Client: The target is a DUF861 domain-containing protein from Actinomycetota: MSERVEPTITVLSGSTISVPEAVAKPNSIDGQMESVLMAWISPDEAVETGIWECSPGTFIVHRDGYDEIAQILSGSATITGEDGTVVELKVDSTIVTPEGWRGTWVVHEPIRKMFVIRRFK

The starting minibinder is: SAEAVRRAYLAIYKDEEDLDRTLAIVYGLQMVLAKKRGDKAAFEEAFKKAAEIPGGHMMMPRVGYRFENLSAEDYEVLIEVAEERLAELEAR

Predicted structure:
Amino acid sequence: MSERVEPTITVLSGSTISVPEAVAKPNSIDGQMESVLMAWISPDEAVETGIWECSPGTFIVHRDGYDEIAQILSGSATITGEDGTVVELKVDSTIVTPEGWRGTWVVHEPIRKMFVIRRFK
Amino acid sequence: SAEAVRRAYLAIYKDEEDLDRTLAIVYGLQMVLAKKRGDKAAFEEAFKKAAEIPGGHMMMPRVGYRFENLSAEDYEVLIEVAEERLAELEAR
């Protein structure tokens, strides 16, 4: 018999919670370091949320098989889509980069964001 | 106990049948174990392999979330279970 998981609330103090030690970011082109704090993953593995930090620099993004909603908590970045669209992100910016989106992030100063990822599959 | 750890793995991944995702799970678990032991060389080796899988490097924070309170010894058991599953998938 499967054990029933009691539903609980997760609270994330996104601007202040400590994140793990940073590691190299594989999709960076200039040696950025990143950290991911995974605060919650849905039981079916389809949705995850947490905090991400990254050092300044440039990285390339392919949203293959997932959407991301994110809000910038500190720092700033410029993102450029393959279609040439340019967006400036700063504190309080909320952005959705949907499945299939491809582009480049240029991080200007140490950045922290809250993310929500929805995975298809 | 090792049996309890095996059950914890299967509670989450018993239906995982994708070879690349199972590989990423192995590498993610290896990265967590390496961090628990301060073994930088082992961490870098697992990280390089995970990075060859699209999105594979992100499996480390996911398995770290799922198995947050387990010891290094327990992670050795998790890796054994994941490797057994990997071998089963490769034999198909």

Where do they meet?

Consultant: On target strands bearing Val36, Met38 and Ile41, with Val23, Pro26 and Glu45 in nearby loops. The binder's third helix rests against Val23 and Pro26. Its fourth crosses the strands, with Arg62 and Arg66 forming salt bridges to target Glu45. All structures and binding outcomes here are predictions, with no measurements behind them.

Client: Taking the start as our template, what does mutating binder arginine 66 to lysine do?

Consultant: Predicted binding is weaker. Lysine keeps the salt bridge to target Glu45 but loses the hydrogen bond to Ser42's backbone, and binder Arg62 loses its backbone bond too. Charge alone seems insufficient here.

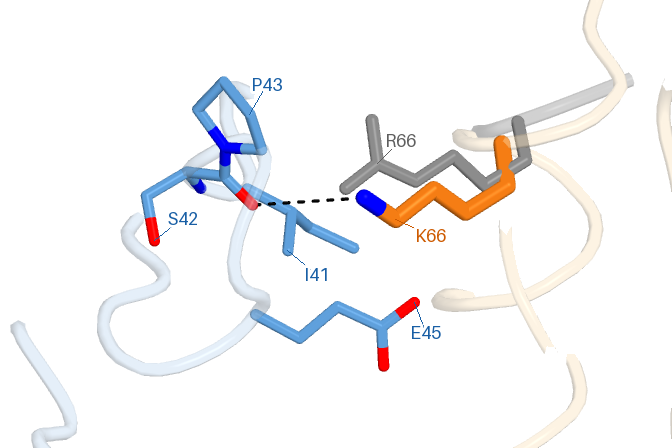
Arginine 66 to lysine near target Ser42 and Glu45, with the old side chain gray, the new orange and target residues blue. In every panel, a dashed line is a polar contact in that particular model; some don't hold up in repeat predictions, and the text doesn't count them.

Client: Isoleucine 12 to serine?

Consultant: This is predicted to stabilize the complex, and becomes the template. Both side chains, in the first helix, only graze target Glu45, so the contacts don't explain the gain.

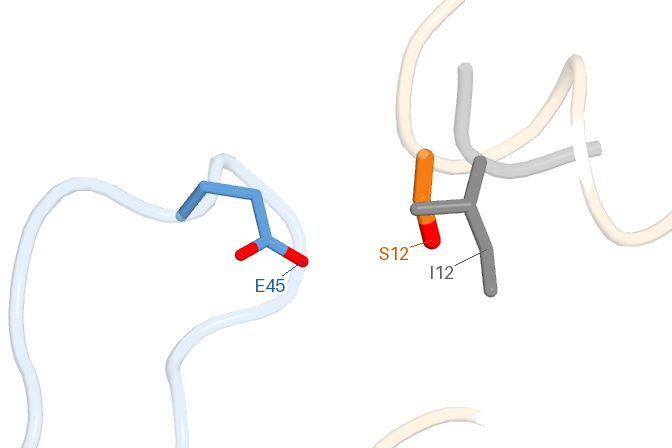
Isoleucine 12 to serine beside target Glu45.

Client: Arginine 21 to aspartate, arginine 62 to phenylalanine and tyrosine 65 to valine?

Consultant: That mutant is far less likely to bind, by the model, and has no reliable placement. Binder Arg62 paired with target Glu45 and Glu48, while Tyr65 covered Met38 through Ile41. Losing either could outweigh removing the second helix's Arg21 from near like-charged target Arg119.

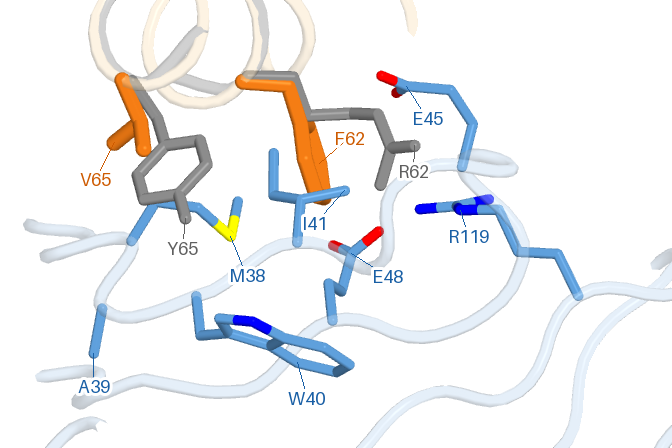
Arginine 62 to phenylalanine and tyrosine 65 to valine, overlaid on the template's pose near target Met38, Ile41, Glu45 and Glu48.

Client: Leucine 19 to proline, phenylalanine 47 to asparagine and proline 61 to tryptophan?

Consultant: Predicted binding is stronger, and all three enter the template. Binder Pro61 touched target Val36 and Met38; tryptophan's broad ring spans Pro20, Val23, Ser35 and Val36. Binder Asn47 trades packing for a hydrogen bond to target Ala24's backbone, and position 19 makes no lasting contact. This mutant alone cannot apportion the credit.

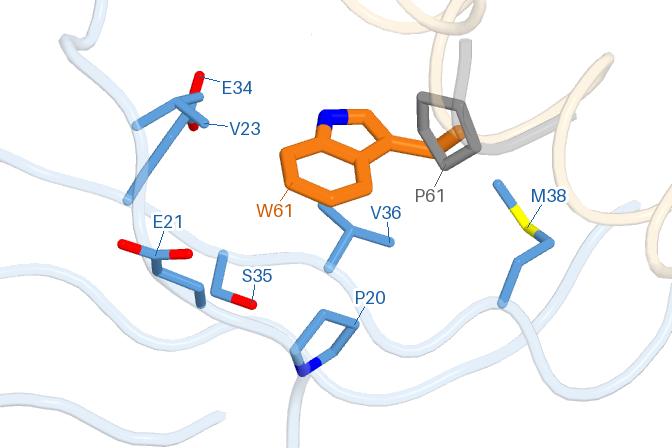
Proline 61 to tryptophan among target Pro20, Val23, Ser35 and Val36.

Client: Tryptophan 61 to isoleucine, tyrosine 65 to phenylalanine and arginine 66 to tyrosine?

Consultant: Together they are predicted to destabilize the complex greatly, leaving its geometry uncertain. The binder gives up a large ring, a hydroxyl and the charge facing target Glu45; any could matter.

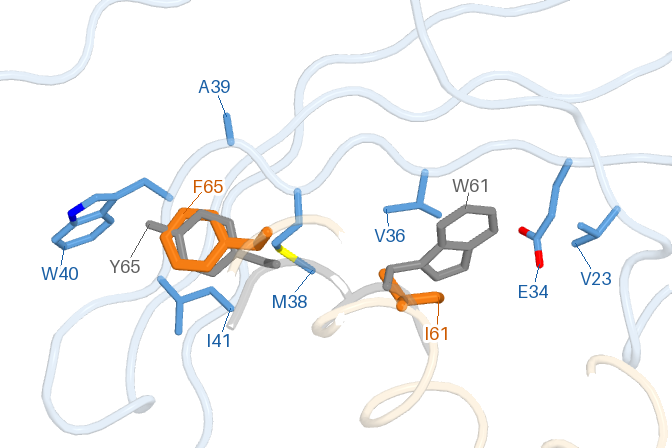
Tryptophan 61 to isoleucine and tyrosine 65 to phenylalanine near target Val36, Met38 and Ile41.

Client: Serine 12 back to isoleucine, lysine 48 to arginine and methionine 60 to tyrosine?

Consultant: The model makes this mutant more likely to bind, so it is the new template. Binder Ile12 now nestles against target Glu45, Tyr60 has less contact with target Val23 than methionine had, and position 48 stays clear. Since serine was favored earlier, the cause is unclear.

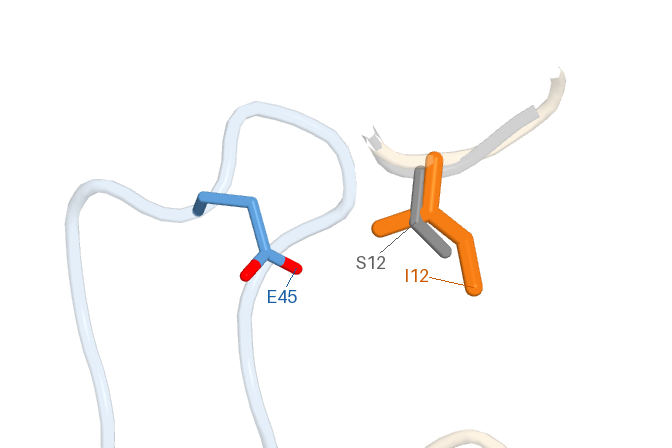
Serine 12 to isoleucine beside target Glu45.

Client: Arginine 21 to lysine?

Consultant: Predicted binding is essentially unchanged, and the template stays. Either side chain merely brushes target Phe120 and Lys121, which suggests a peripheral position.

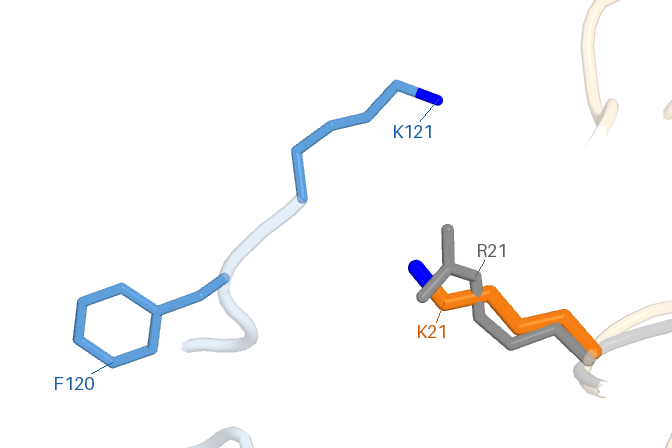
Arginine 21 to lysine near target Phe120 and Lys121.

Client: Arginine 66 to glutamine?

Consultant: The mutation is predicted to destabilize the complex. Glutamine hydrogen-bonds to target Glu45, but the salt bridge and the backbone bonds to Ile41 and Ser42 disappear. Taken with lysine, this suggests the site needs both arginine's charge and its multiple hydrogen-bond donors.

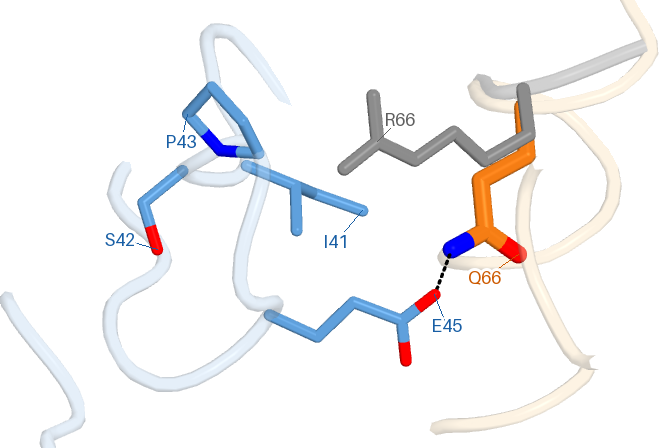
Arginine 66 to glutamine near target Ile41, Ser42 and Glu45.

Client: Isoleucine 12 to tyrosine, glycine 55 to glutamine and arginine 62 to tyrosine?

Consultant: Binding is predicted to be weaker. Binder Tyr62 hydrogen-bonds to target Glu48 and Arg119, but forfeits both salt bridges, a plausible cost. Binder Tyr12 and the loop residue Gln55 hardly reach the target.

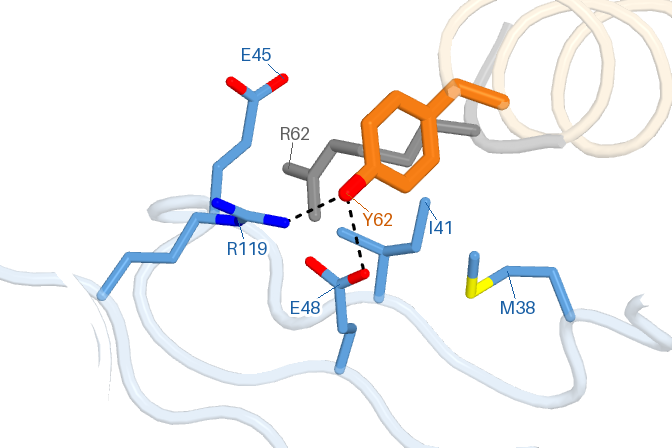
Arginine 62 to tyrosine near target Glu45, Glu48 and Arg119.

Client: Glycine 55 to tryptophan, methionine 58 to phenylalanine and tyrosine 65 to aspartate?

Consultant: Predicted binding is much weaker. Binder Trp55 adds contact with target Glu48, Tyr66 and Arg119, and Phe58 trades target Phe115 for Ile117. Binder Asp65 keeps only target Met38, losing Trp40 and Ile41. A small charged group probably suits that largely nonpolar surface poorly.

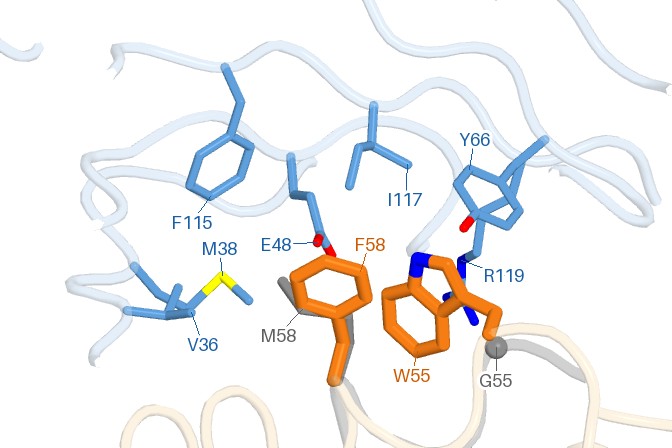
Methionine 58 to phenylalanine and glycine 55 to tryptophan near target Val36, Tyr66, Ile117 and Arg119.

Client: Arginine 21 to methionine, glutamate 44 to phenylalanine and arginine 62 to aspartate?

Consultant: By the model, this is much less likely to bind, and no dependable arrangement emerges. Binder positions 21 and 44 had only glancing contacts, so I suspect Asp62, which would put negative charge beside target Glu45 and Glu48.

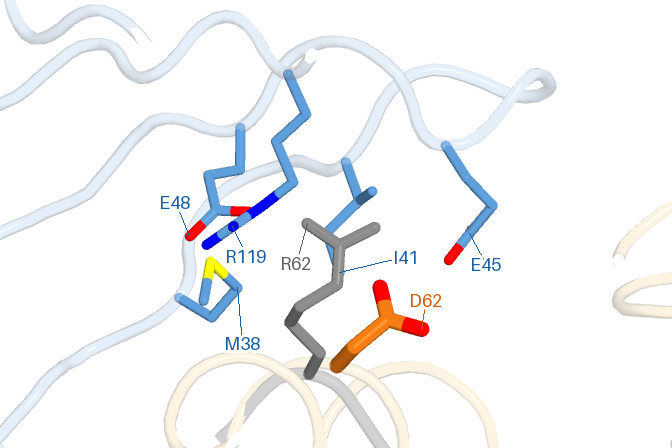
Arginine 62 to aspartate, overlaid on the template's pose near target Glu45 and Glu48.

Client: Tryptophan 61 to leucine?

Consultant: This single mutation is predicted to destabilize the complex severely. Leucine reaches target Val36 and Met38 but not Pro20, Val23 or Ser35, and binder Met58 loses its packing too. Being hydrophobic is apparently not enough.

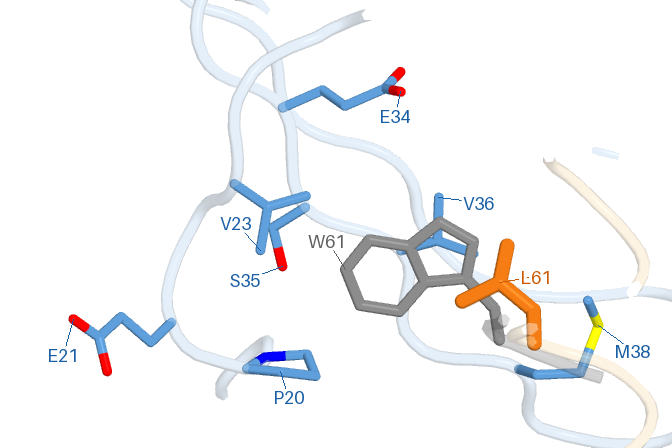
Tryptophan 61 to leucine among target Pro20, Val23, Val36 and Met38.

Client: Tyrosine 13 to phenylalanine, phenylalanine 43 to tyrosine and glycine 55 to phenylalanine?

Consultant: The prediction is weaker binding. Binder Phe13 gains target Glu45, Tyr43 keeps target Val23, and Phe55 lies against target Tyr66, Ile117 and Arg119. However, binder Asn47 loses its backbone bond and Met58 leaves target Phe115, so the added bulk may disturb the fit.

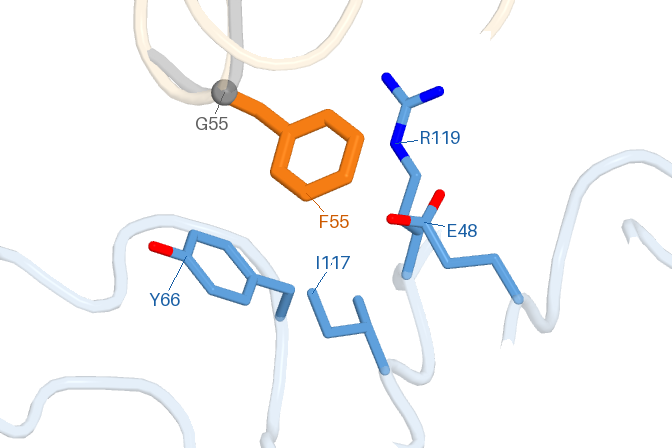
Glycine 55 to phenylalanine near target Tyr66, Ile117 and Arg119.

Client: Histidine 57 to tyrosine, methionine 58 to asparagine and tryptophan 61 to isoleucine?

Consultant: Predicted binding falls sharply. Binder Tyr57 gains hydrogen bonds to target Lys25 and Glu34, but Asn58 abandons target Val36 and Phe115, and Ile61 covers only what leucine did. The new bonds seemingly cannot replace that nonpolar packing.

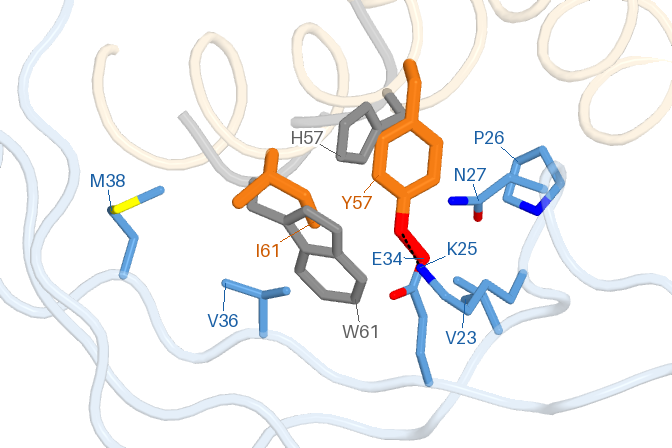
Tryptophan 61 to isoleucine and histidine 57 to tyrosine near target Lys25, Glu34 and Val36.

Client: Tryptophan 61 to isoleucine, arginine 62 to tyrosine and arginine 66 to histidine?

Consultant: The model finds binding far less likely and cannot place this mutant with confidence. The large ring and both arginines facing target Glu45 go at once, and their effects cannot be separated.

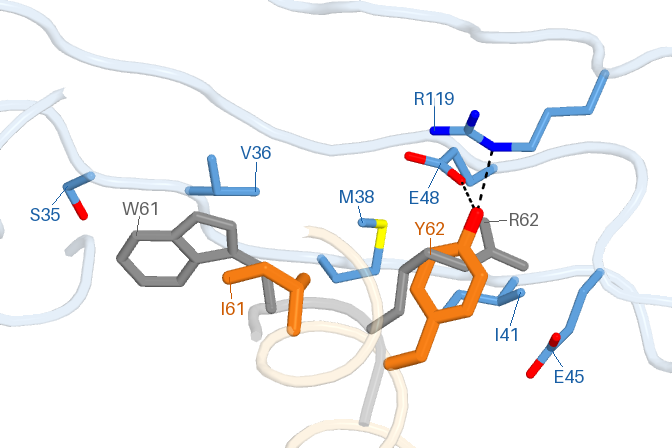
Arginine 62 to tyrosine and tryptophan 61 to isoleucine near target Val36, Glu45 and Glu48.

Client: Tryptophan 61 to phenylalanine?

Consultant: Predicted binding is weaker, though less so than with leucine. The smaller ring retains target Ser35 and Val36 but misses Pro20 and Val23, suggesting that aromatic area matters.

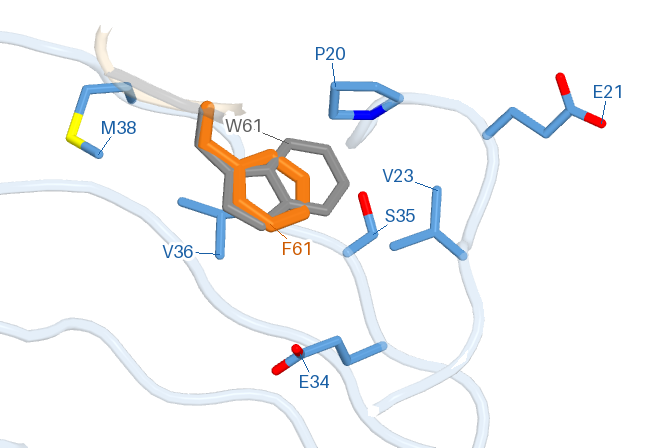
Tryptophan 61 to phenylalanine among target Pro20, Val23, Ser35 and Val36.

Client: Glutamate 44 to glutamine, methionine 58 to glutamate and tyrosine 60 to arginine?

Consultant: These are predicted to destabilize the complex substantially. Binder Glu58 forms a salt bridge with target Arg119 but gives up Val36 and Phe115, probably a poor exchange. Binder positions 44 and 60 make little contact either way.

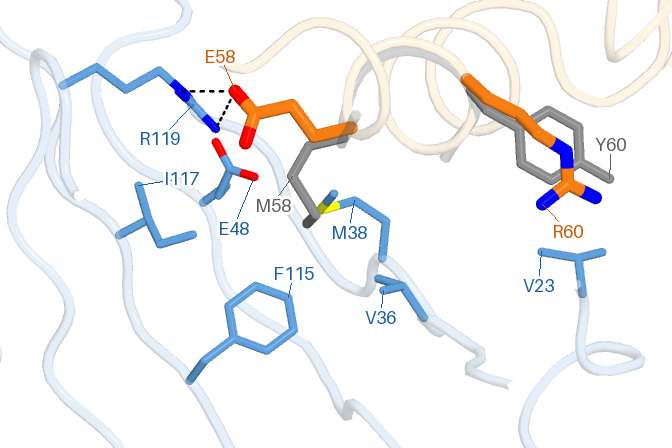
Methionine 58 to glutamate and tyrosine 60 to arginine near target Val23, Val36, Phe115 and Arg119.

Client: Which design comes out best?

Consultant: The current template, with much stronger predicted binding than the start. It carries Pro19, Asn47, Arg48, Tyr60 and Trp61, with Ile12 restored: SAEAVRRAYLAIYKDEEDPDRTLAIVYGLQMVLAKKRGDKAAFEEANRKAAEIPGGHMMYWRVGYRFENLSAEDYEVLIEVAEERLAELEAR

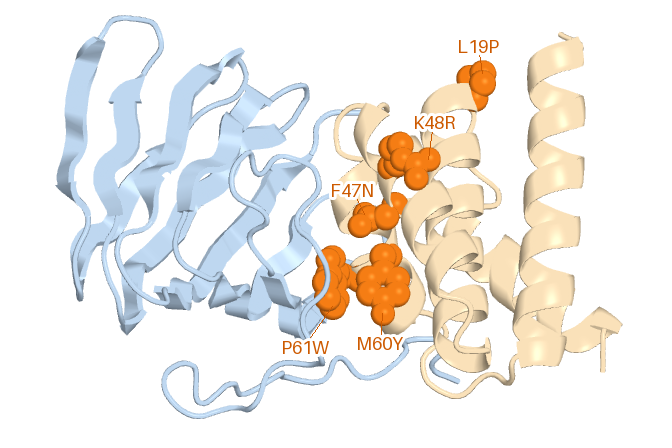
The final complex, with the target pale blue, the binder pale orange and side chains differing from the start as orange spheres.

Client: So what does this target want?

Consultant: The predictions favor tryptophan at binder position 61, spanning target Pro20, Val23, Ser35 and Val36, and arginine at 66, pairing with target Glu45 and the nearby backbone. Single mutations support both.

Combined mutations, less conclusively, favor binder Arg62 against target Glu45 and Glu48, Tyr65 over target Met38, Trp40 and Ile41, and Met58 on target Val36 and Phe115. Binder position 21 accepts arginine or lysine.

The predictions discourage smaller side chains at binder position 61 and, more tentatively, acids at 58, 62 or 65 and bulk at 55. Extra contacts elsewhere do not appear to repay the loss of this nonpolar packing or these salt bridges.